# Fitting a helical minibinder to a short chain dehydrogenase

A tyrosine stands out on one strand of our target, a short chain dehydrogenase from Lachnospiraceae. Beside it lies a patch of aliphatic side chains, bordered by acidic residues.

Target sequence: MLRKKICVVVGGAKGRGCSLVEEYAGRRYHIALMDNDKEHGKLLKDKVEKEYGSKMFFFHGDADSEEDLELFAGAVIGQYGKVDYLYYRTDIAGRAGEMENLLGNHLKNNGKAFI

Starting binder, 64 residues: FNMDDYNLEFKDIDKPGFKERLEKFVRDGLKAAPSLSPKLLLRFLLVAMSLRYRADKKGYKFNV

A model of the two together, with the target as the first chain:
């Protein structure tokens, strides 16, 4: 069975973002991660590819930079062609539910199977 | 839907009218979402989440 689903995570490489990446990698998702912690991002990429056998694209960037977000979005689509799940700022204080609260239920209802 | 039409730059978050433009940007983008290309959709979502996150840190309240 080909792995076709893509999970994108922005932030949280040391915390909850790491947990999300590992969970989805274990489900045979391909991963894209943007984070400013280069060391944890690289360690997580190695783990995903070597231990879980999934692909991971790591983008070292600043989630507070519009330019970096635009570059990341272009790179993710160039690499994978689509996004199925998106998590933004899922560190210790951030959760998937907080992203839903930030954008309301429209994103969850319309973007649950993003594209 | 054209993301550039809303004049939403991170540096302008405290300027007059920003809240209304952000709310309209999010509403319009969510309405257009089923018809957006994958690249534009991801760009829209990332930008919207980033702007909303910063606005929430500044104490703005939104109905979106």
């Amino acid at each position: 069975m080909l792995r076709k689903k893509i999970c994108v995570v922005v932030g949280g490489a040391k915390g909850r973002g790491c947990s999300l990446v590992e969970e989805y990698a274990g489900r045979r998702y391909h991963i894209a991660l943007m984070d400013n912690d280069k060391e944890h991002g690289k360690l997580l990429k190695d783990k995903v590819e070597k231990e879980y056998g999934s692909k991971m694209f790591f983008f070292h960037g600043d989630a507070d930079s519009e330019e970096d977000l635009e570059l990341f979005a272009g790179a993710v689509i160039g690499q994978y062609g689509k996004v199925d799940y998106l998590y933004y700022r899922t560190d210790i204080a951030g959760r998937a539910g907080e992203m839903e609260n930030l954008l309301g239920n429209h994103l969850k209802n319309n973007g649950k199977a993003f594209i | 839907f054209n993301m550039d039409d809303y004049n939403l730059e991170f540096k302008d978050i405290d300027k007059p009218g920003f809240k209304e433009r952000l709310e309209k940007f999010v509403r319009d983008g969510l309405k257009a979402a089923p018809s957006l290309s994958p690249k534009l959709l991801l760009r829209f979502l990332l930008v919207a989440m980033s702007l909303r996150y910063r606005a929430d840190k500044k104490g703005y309240k939104f109905n979106v």

All structures and shifts in binding described here are computed, not measured.

The binder lays its second helix across the site. Its Leu42, Leu45, Leu46 and Met49 cover the nonpolar patch, while Ser50 and Tyr53 meet that tyrosine, target Tyr88. Each step alters the current lead, the best design so far, and is compared with it. Changes are always to binder residues.

## Along the second helix

Per the model, Ser50 to Ile probably impairs recognition of the target. The serine rests against target Tyr88, whereas the isoleucine variant cannot be placed with confidence. A branched side chain may be too bulky here. The starting design remains the current lead.

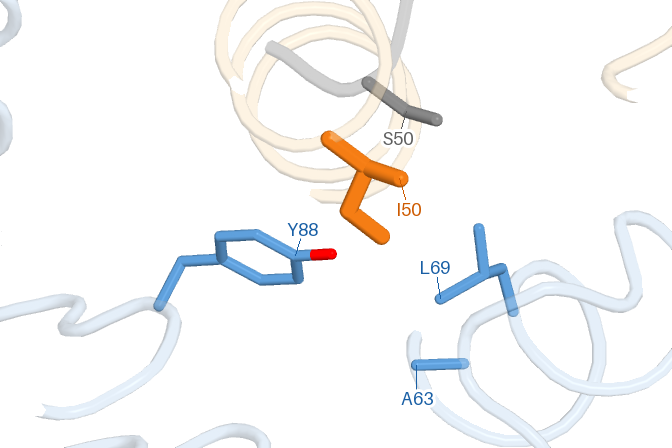
Ser50 to Ile near target Ala63, Leu69 and Tyr88, with the old side chain gray, the new one orange and target residues blue. Only one of the repeated predictions is pictured each time, with dashes for its possible hydrogen bonds; the discussion ignores those that don't recur across predictions.

As for Lys39 to Glu, the binder ends up with better predicted binding. The lysine, near the start of the helix, touches target Gly74; glutamate keeps that contact and adds Ile77. Binder Leu42 also gains target Leu86. No new salt bridge appears, so improved seating is a plausible explanation. Glu39 is carried forward.

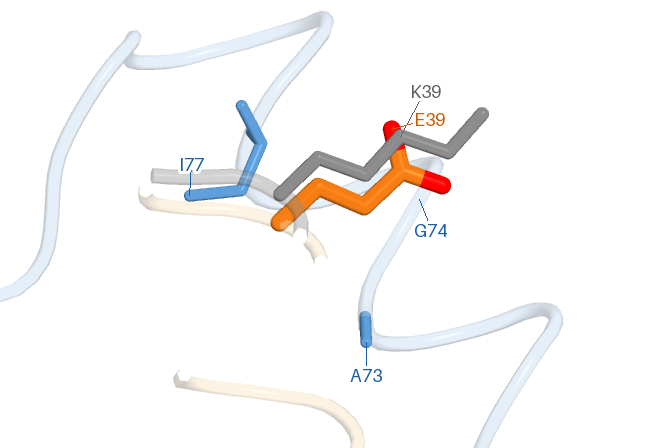
Lys39 to Glu beside target Ala73, Gly74 and Ile77.

## The nonpolar middle

The binder is next altered by Leu46 to Val, Met49 to Gln and Val64 to Phe, and its predicted grip loosens greatly. In the current lead, Leu46 lies on target Leu69 and Leu86, Met49 covers Leu86, Tyr88 and Met99, and the terminal Val64 grazes Leu102. The variant has no reliable pose. Shortening one central side chain and making another polar could both hurt, but this step cannot separate the changes.

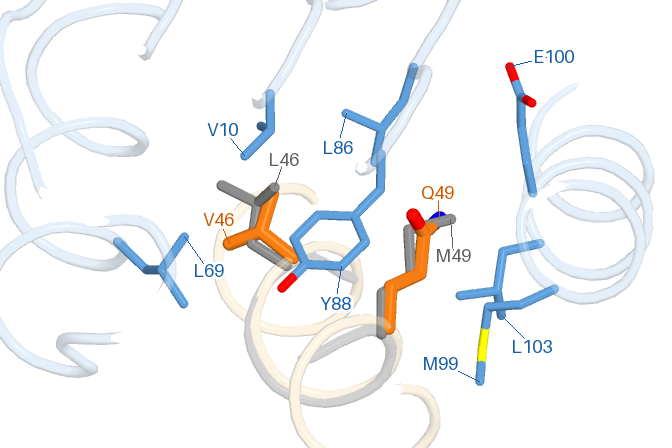
Met49 to Gln and Leu46 to Val, with target Leu69, Leu86, Tyr88 and Met99.

Computed against the current lead, Met49 to Gln with Arg52 to Ile is strongly negative for binding. Arg52 only brushes target Leu102 beforehand, and again no convincing placement emerges afterward. Gln49 is common to both steps, which suggests, without proving, that an amide is a poor substitute for methionine against target Leu86 and Met99.

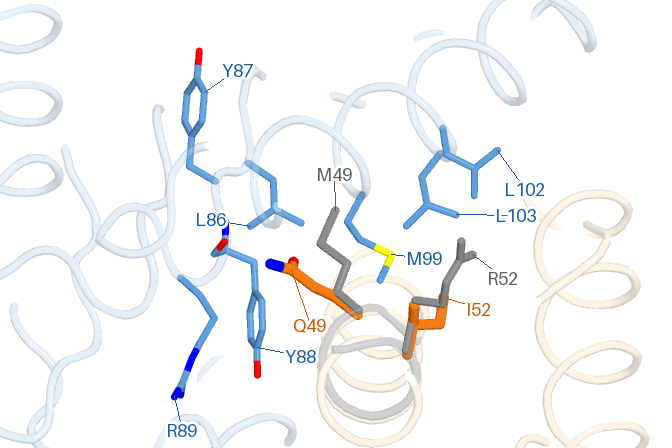
Met49 to Gln and Arg52 to Ile, laid onto the earlier design's pose, near target Leu86, Tyr88, Met99 and Leu102.

With Glu9 to Trp, Leu45 to Ile and Leu46 to Val, the binder is expected to rank far below the current lead. Loop position 9 goes from no stable contact to grazing target Glu66. Ile45 retains target Leu86 and Leu103 and adds Ile115, while Val46 retains Leu69 and Leu86. However, binder Leu42 loses target Leu86, and binder Arg43 stops packing against Glu70. Beta-branched residues favor helices less than leucine does, which may contribute. None of these changes is kept.

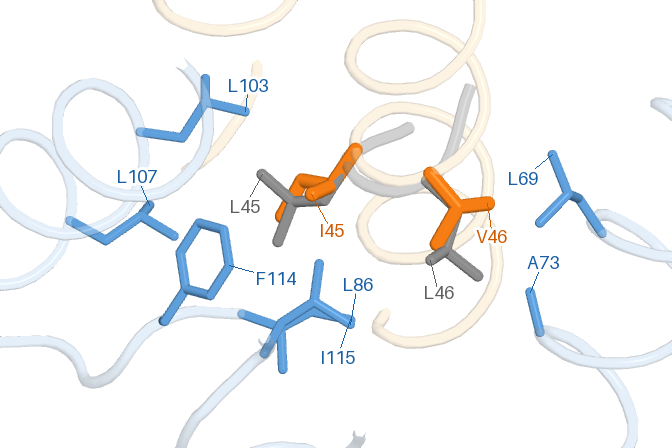
Leu45 to Ile and Leu46 to Val among target Leu69, Leu86, Leu103 and Ile115.

## The polar rim

In the model, Glu9 to Gly together with Asp56 to Glu probably enhances recognition. Glu56, late in the second helix, preserves the aspartate's salt bridge to target Arg95 and adds packing against it, despite nearing the like-charged Glu98. Gly9 barely reaches target Glu66, but its neighbor Phe10 gains a backbone hydrogen bond to that residue and packing on Asp64. Binder Leu46 loses target Leu69, and binder Arg54 loses a hydrogen bond to the Asp64 backbone. Either loop flexibility or longer reach could explain the net gain. Both changes stay.

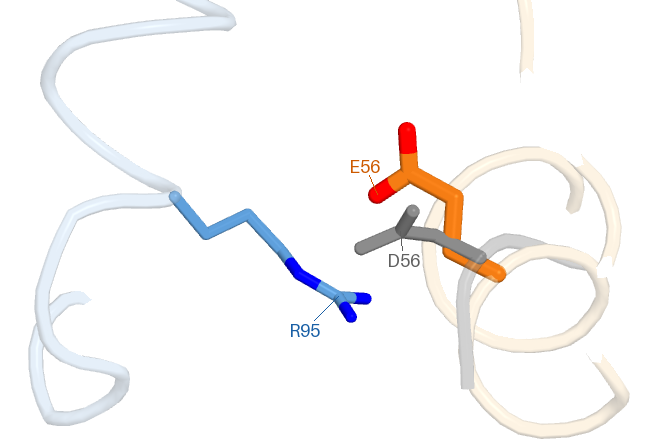
Asp56 to Glu beside target Arg95.

After Val47 to Lys, the design is predicted to bind better. Neither side chain at this helix position holds a steady target contact, and binder Glu56 loses its salt bridge to Arg95, so the contacts do not explain the result. Lys47 joins the current lead.

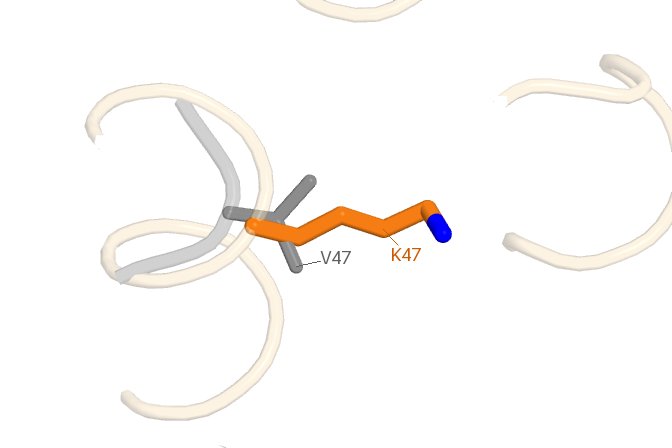
Val47 to Lys, with no target residue close enough to draw.

## The strand face and its flanking helices

Leu36 to Met, Met49 to Tyr and Phe62 to Ile together tighten the modelled grip. Loop positions 36 and 62 have no lasting target contact before or after. Tyr49 covers target Leu86 and Tyr88 as methionine does, and meets Met99 in place of Leu103. Binder Pro38 and Glu39 give up packing on target Ile77 and Gly74, respectively. A broad ring may suit the strand, though the loop changes could act indirectly. All three are carried forward.

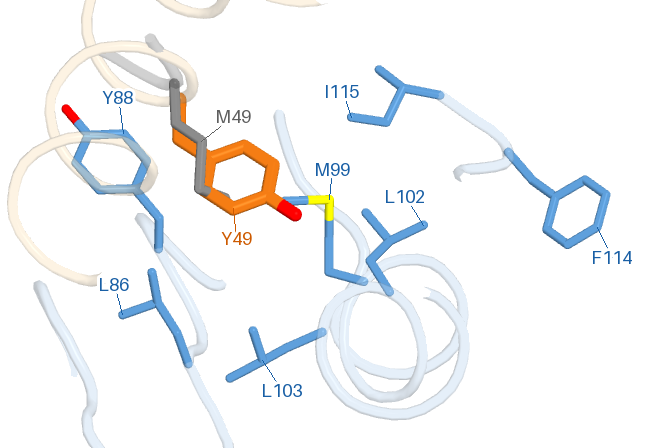
Met49 to Tyr among target Leu86, Tyr88, Met99 and Leu103.

The computed outcome of Pro38 to Gln with Leu42 to Ile is about flat for binding. Where proline only skims the target, Gln38 leans on Lys82 and hydrogen bonds to the Val83 backbone. Ile42 keeps target Ala73, Val76 and Ile77 but trades Val83 for Val8, and the binder shifts. New contacts need not bring a net benefit, and the current lead stands.

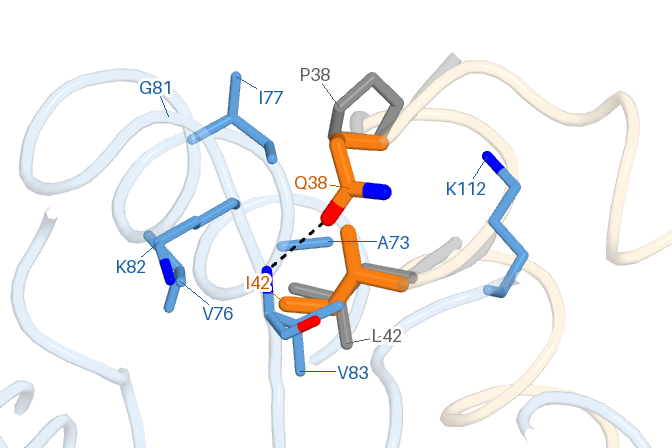
Leu42 to Ile and Pro38 to Gln near target Ala73, Val76, Ile77, Lys82 and Val83.

After Pro34 to Lys, Leu40 to Glu and Tyr53 to Lys, predicted binding deteriorates. Position 34, in the first helix, touches the target only lightly either way, and position 40 has no steady partner. Lys53 still lies against target Tyr88 and Arg89, but binder Arg43 loses its salt bridge to Glu70. Replacing a ring with a positive charge beside an arginine may be part of the cost.

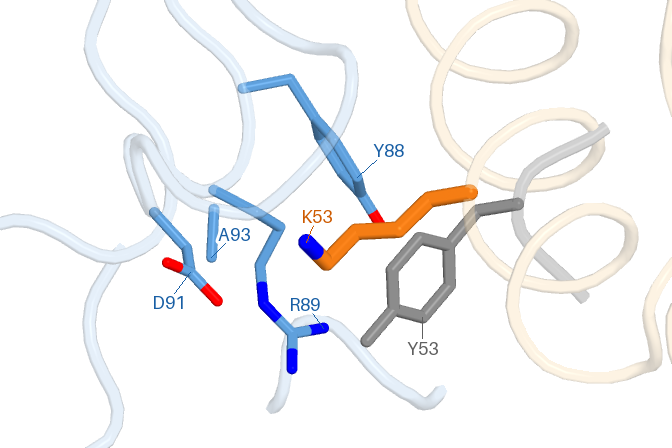
Tyr53 to Lys near target Tyr88, Arg89 and Asp91.

With Tyr49 to Leu, the binder likely ranks alongside the current lead in predicted binding. Leucine maintains the contacts with target Leu86, Tyr88 and Met99 and adds Leu102. This single change suggests that nonpolar bulk matters more here than aromaticity. Tyr49 stays.

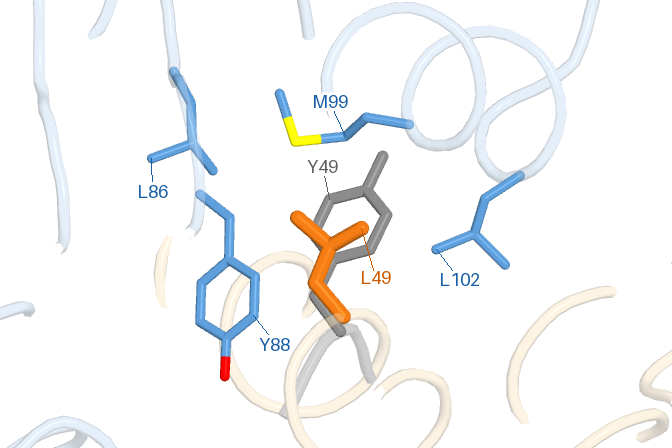
Tyr49 to Leu with target Leu86, Tyr88, Met99 and Leu102.

Per the model, combining Gly9 to Leu, Leu30 to Ser and Leu42 to Phe probably impairs recognition. Phe42 adds target Val8 and Leu86 to the leucine's partners. Meanwhile, Ser30 lacks the first helix's contact with target His106, Leu9 no longer grazes Glu66, and binder Phe10 loses its Asp64 packing and Glu66 hydrogen bond. These peripheral losses may outweigh anything the ring offers.

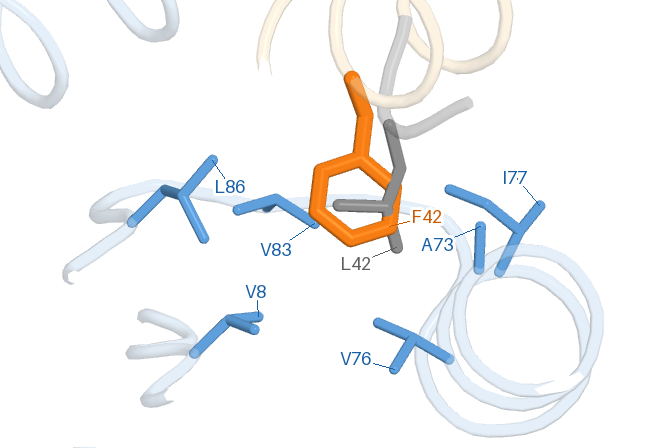
Leu42 to Phe among target Val8, Ala73, Val76, Ile77, Val83 and Leu86.

## Around target Tyr88 and Arg89

As for Leu30 to Lys with Tyr53 to Phe, the design is expected to bind about as well as before. Lys30 gives up target His106, while Phe53 holds Tyr88 and Arg89 and adds Ile92. The hydroxyl at position 53 seems dispensable, although the two changes might offset each other. Neither is adopted.

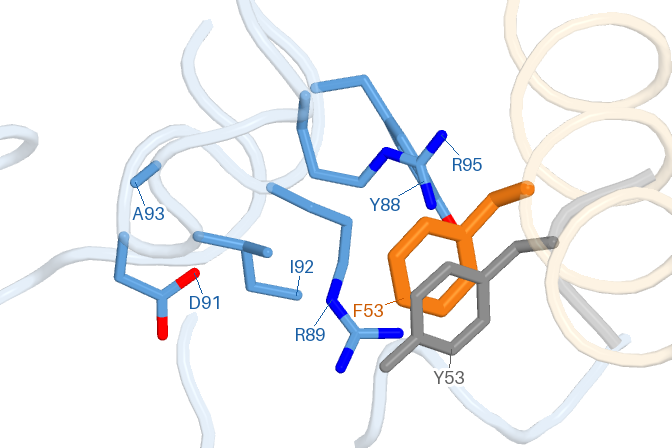
Tyr53 to Phe beside target Tyr88, Arg89 and Ile92.

Altered by Leu42 to Phe, Ser50 to Lys and Tyr53 to Ile, the binder has a far looser predicted grip. Phe42 again reaches more of the nonpolar patch, and Ile53 keeps target Tyr88 and Arg89 while adding Ile92. Lys50 leaves target Tyr88 for Leu69 and a salt bridge with Glu66. The pose moves, and binder Phe10 loses its hold on Asp64 and Glu66. The larger side chains at 42 and 50 may unseat the helix.

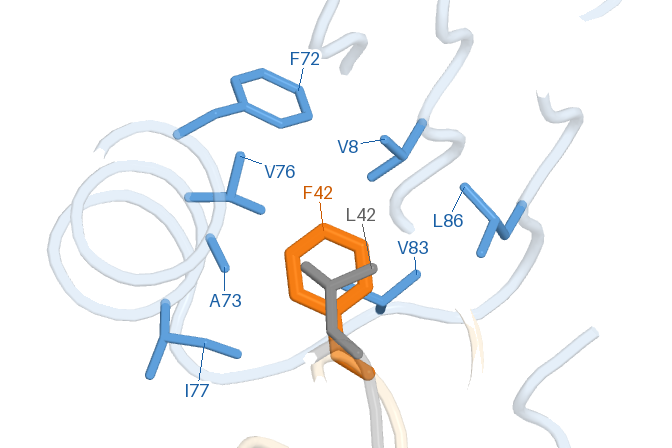
Leu42 to Phe with target Val8, Phe72, Val76, Val83 and Leu86.

Computed against the current lead, Glu39 to Gln with Tyr53 to Trp is roughly neutral. Position 39 still touches target Ile77, and the indole meets Tyr88 and Arg89 as tyrosine does. The earlier gain at 39 may therefore owe more to removing lysine than to adding negative charge. The current lead is retained.

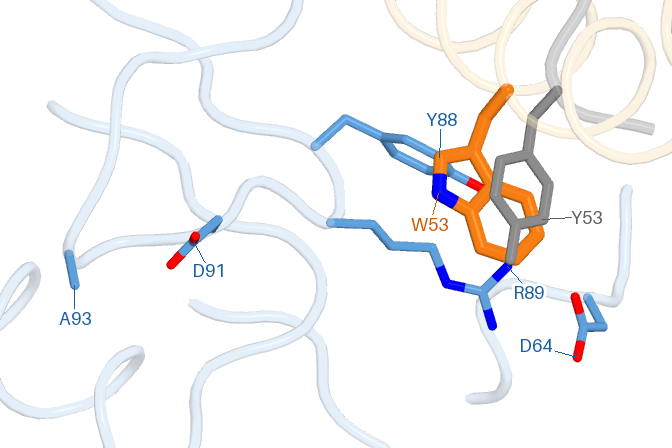
Tyr53 to Trp near target Asp64, Tyr88 and Arg89.

After Val26 to Leu, Lys47 to Glu and Tyr53 to Glu, modelled binding deteriorates sharply. Beforehand, Val26 in the first helix has no steady target partner, Lys47 grazes target Glu66, and Tyr53 covers Tyr88 and Arg89. Afterward, the binder's placement is uncertain. Losing the ring and adding carboxylates near an acidic rim are both plausible causes.

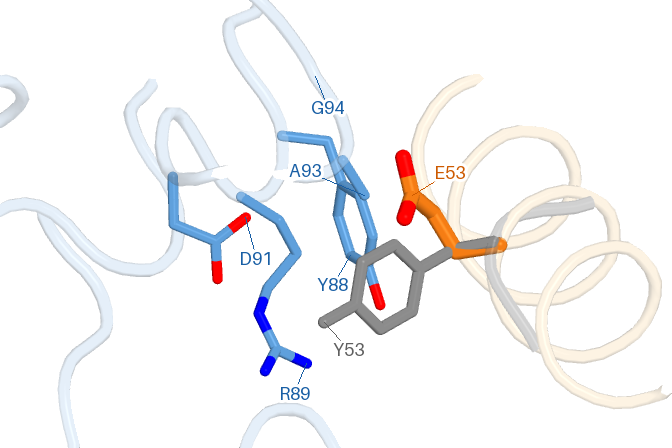
Tyr53 to Glu, laid onto the earlier design's pose, near target Tyr88, Arg89 and Asp91.

## The whole interface

The best design carries Gly9, Met36, Glu39, Lys47, Tyr49, Glu56 and Ile62. It is predicted to bind far better than the start, with a confidently modelled interface.

Final sequence: FNMDDYNLGFKDIDKPGFKERLEKFVRDGLKAAPSMSPELLLRFLLKAYSLRYRAEKKGYKINV

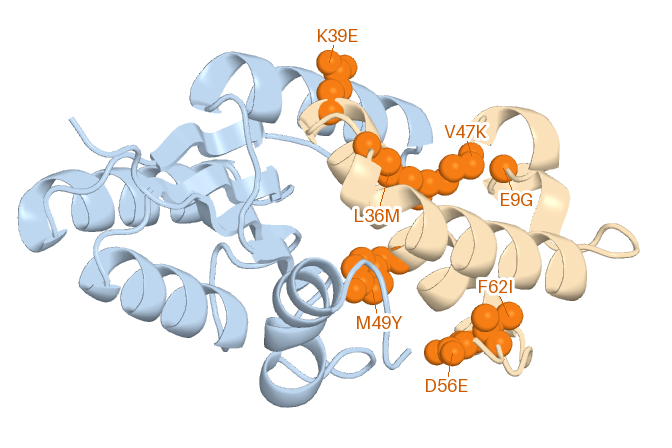
The final complex, target pale blue and binder pale orange, with side chains that differ from the start as orange spheres.

The predictions favor a nonpolar stripe along the binder's second helix: leucines at 42, 45 and 46 over target Ala73, Ile77, Leu86 and Leu103, and tyrosine or leucine at 49. Against target Tyr88, they favor a small serine at 50 and an aromatic ring at 53. At the rim, binder Arg43 and Arg54 pair with target Glu70 and Asp64, and binder Phe10, following a glycine, holds Glu66. Glutamate or glutamine serves at 39, and lysine is preferred to valine at 47.

The predictions argue directly against isoleucine at 50. With less certainty, because these changes come in combinations, they also disfavor phenylalanine at 42, valine at 46, glutamate at 47, glutamine at 49, lysine at 50 and nonaromatic residues at 53.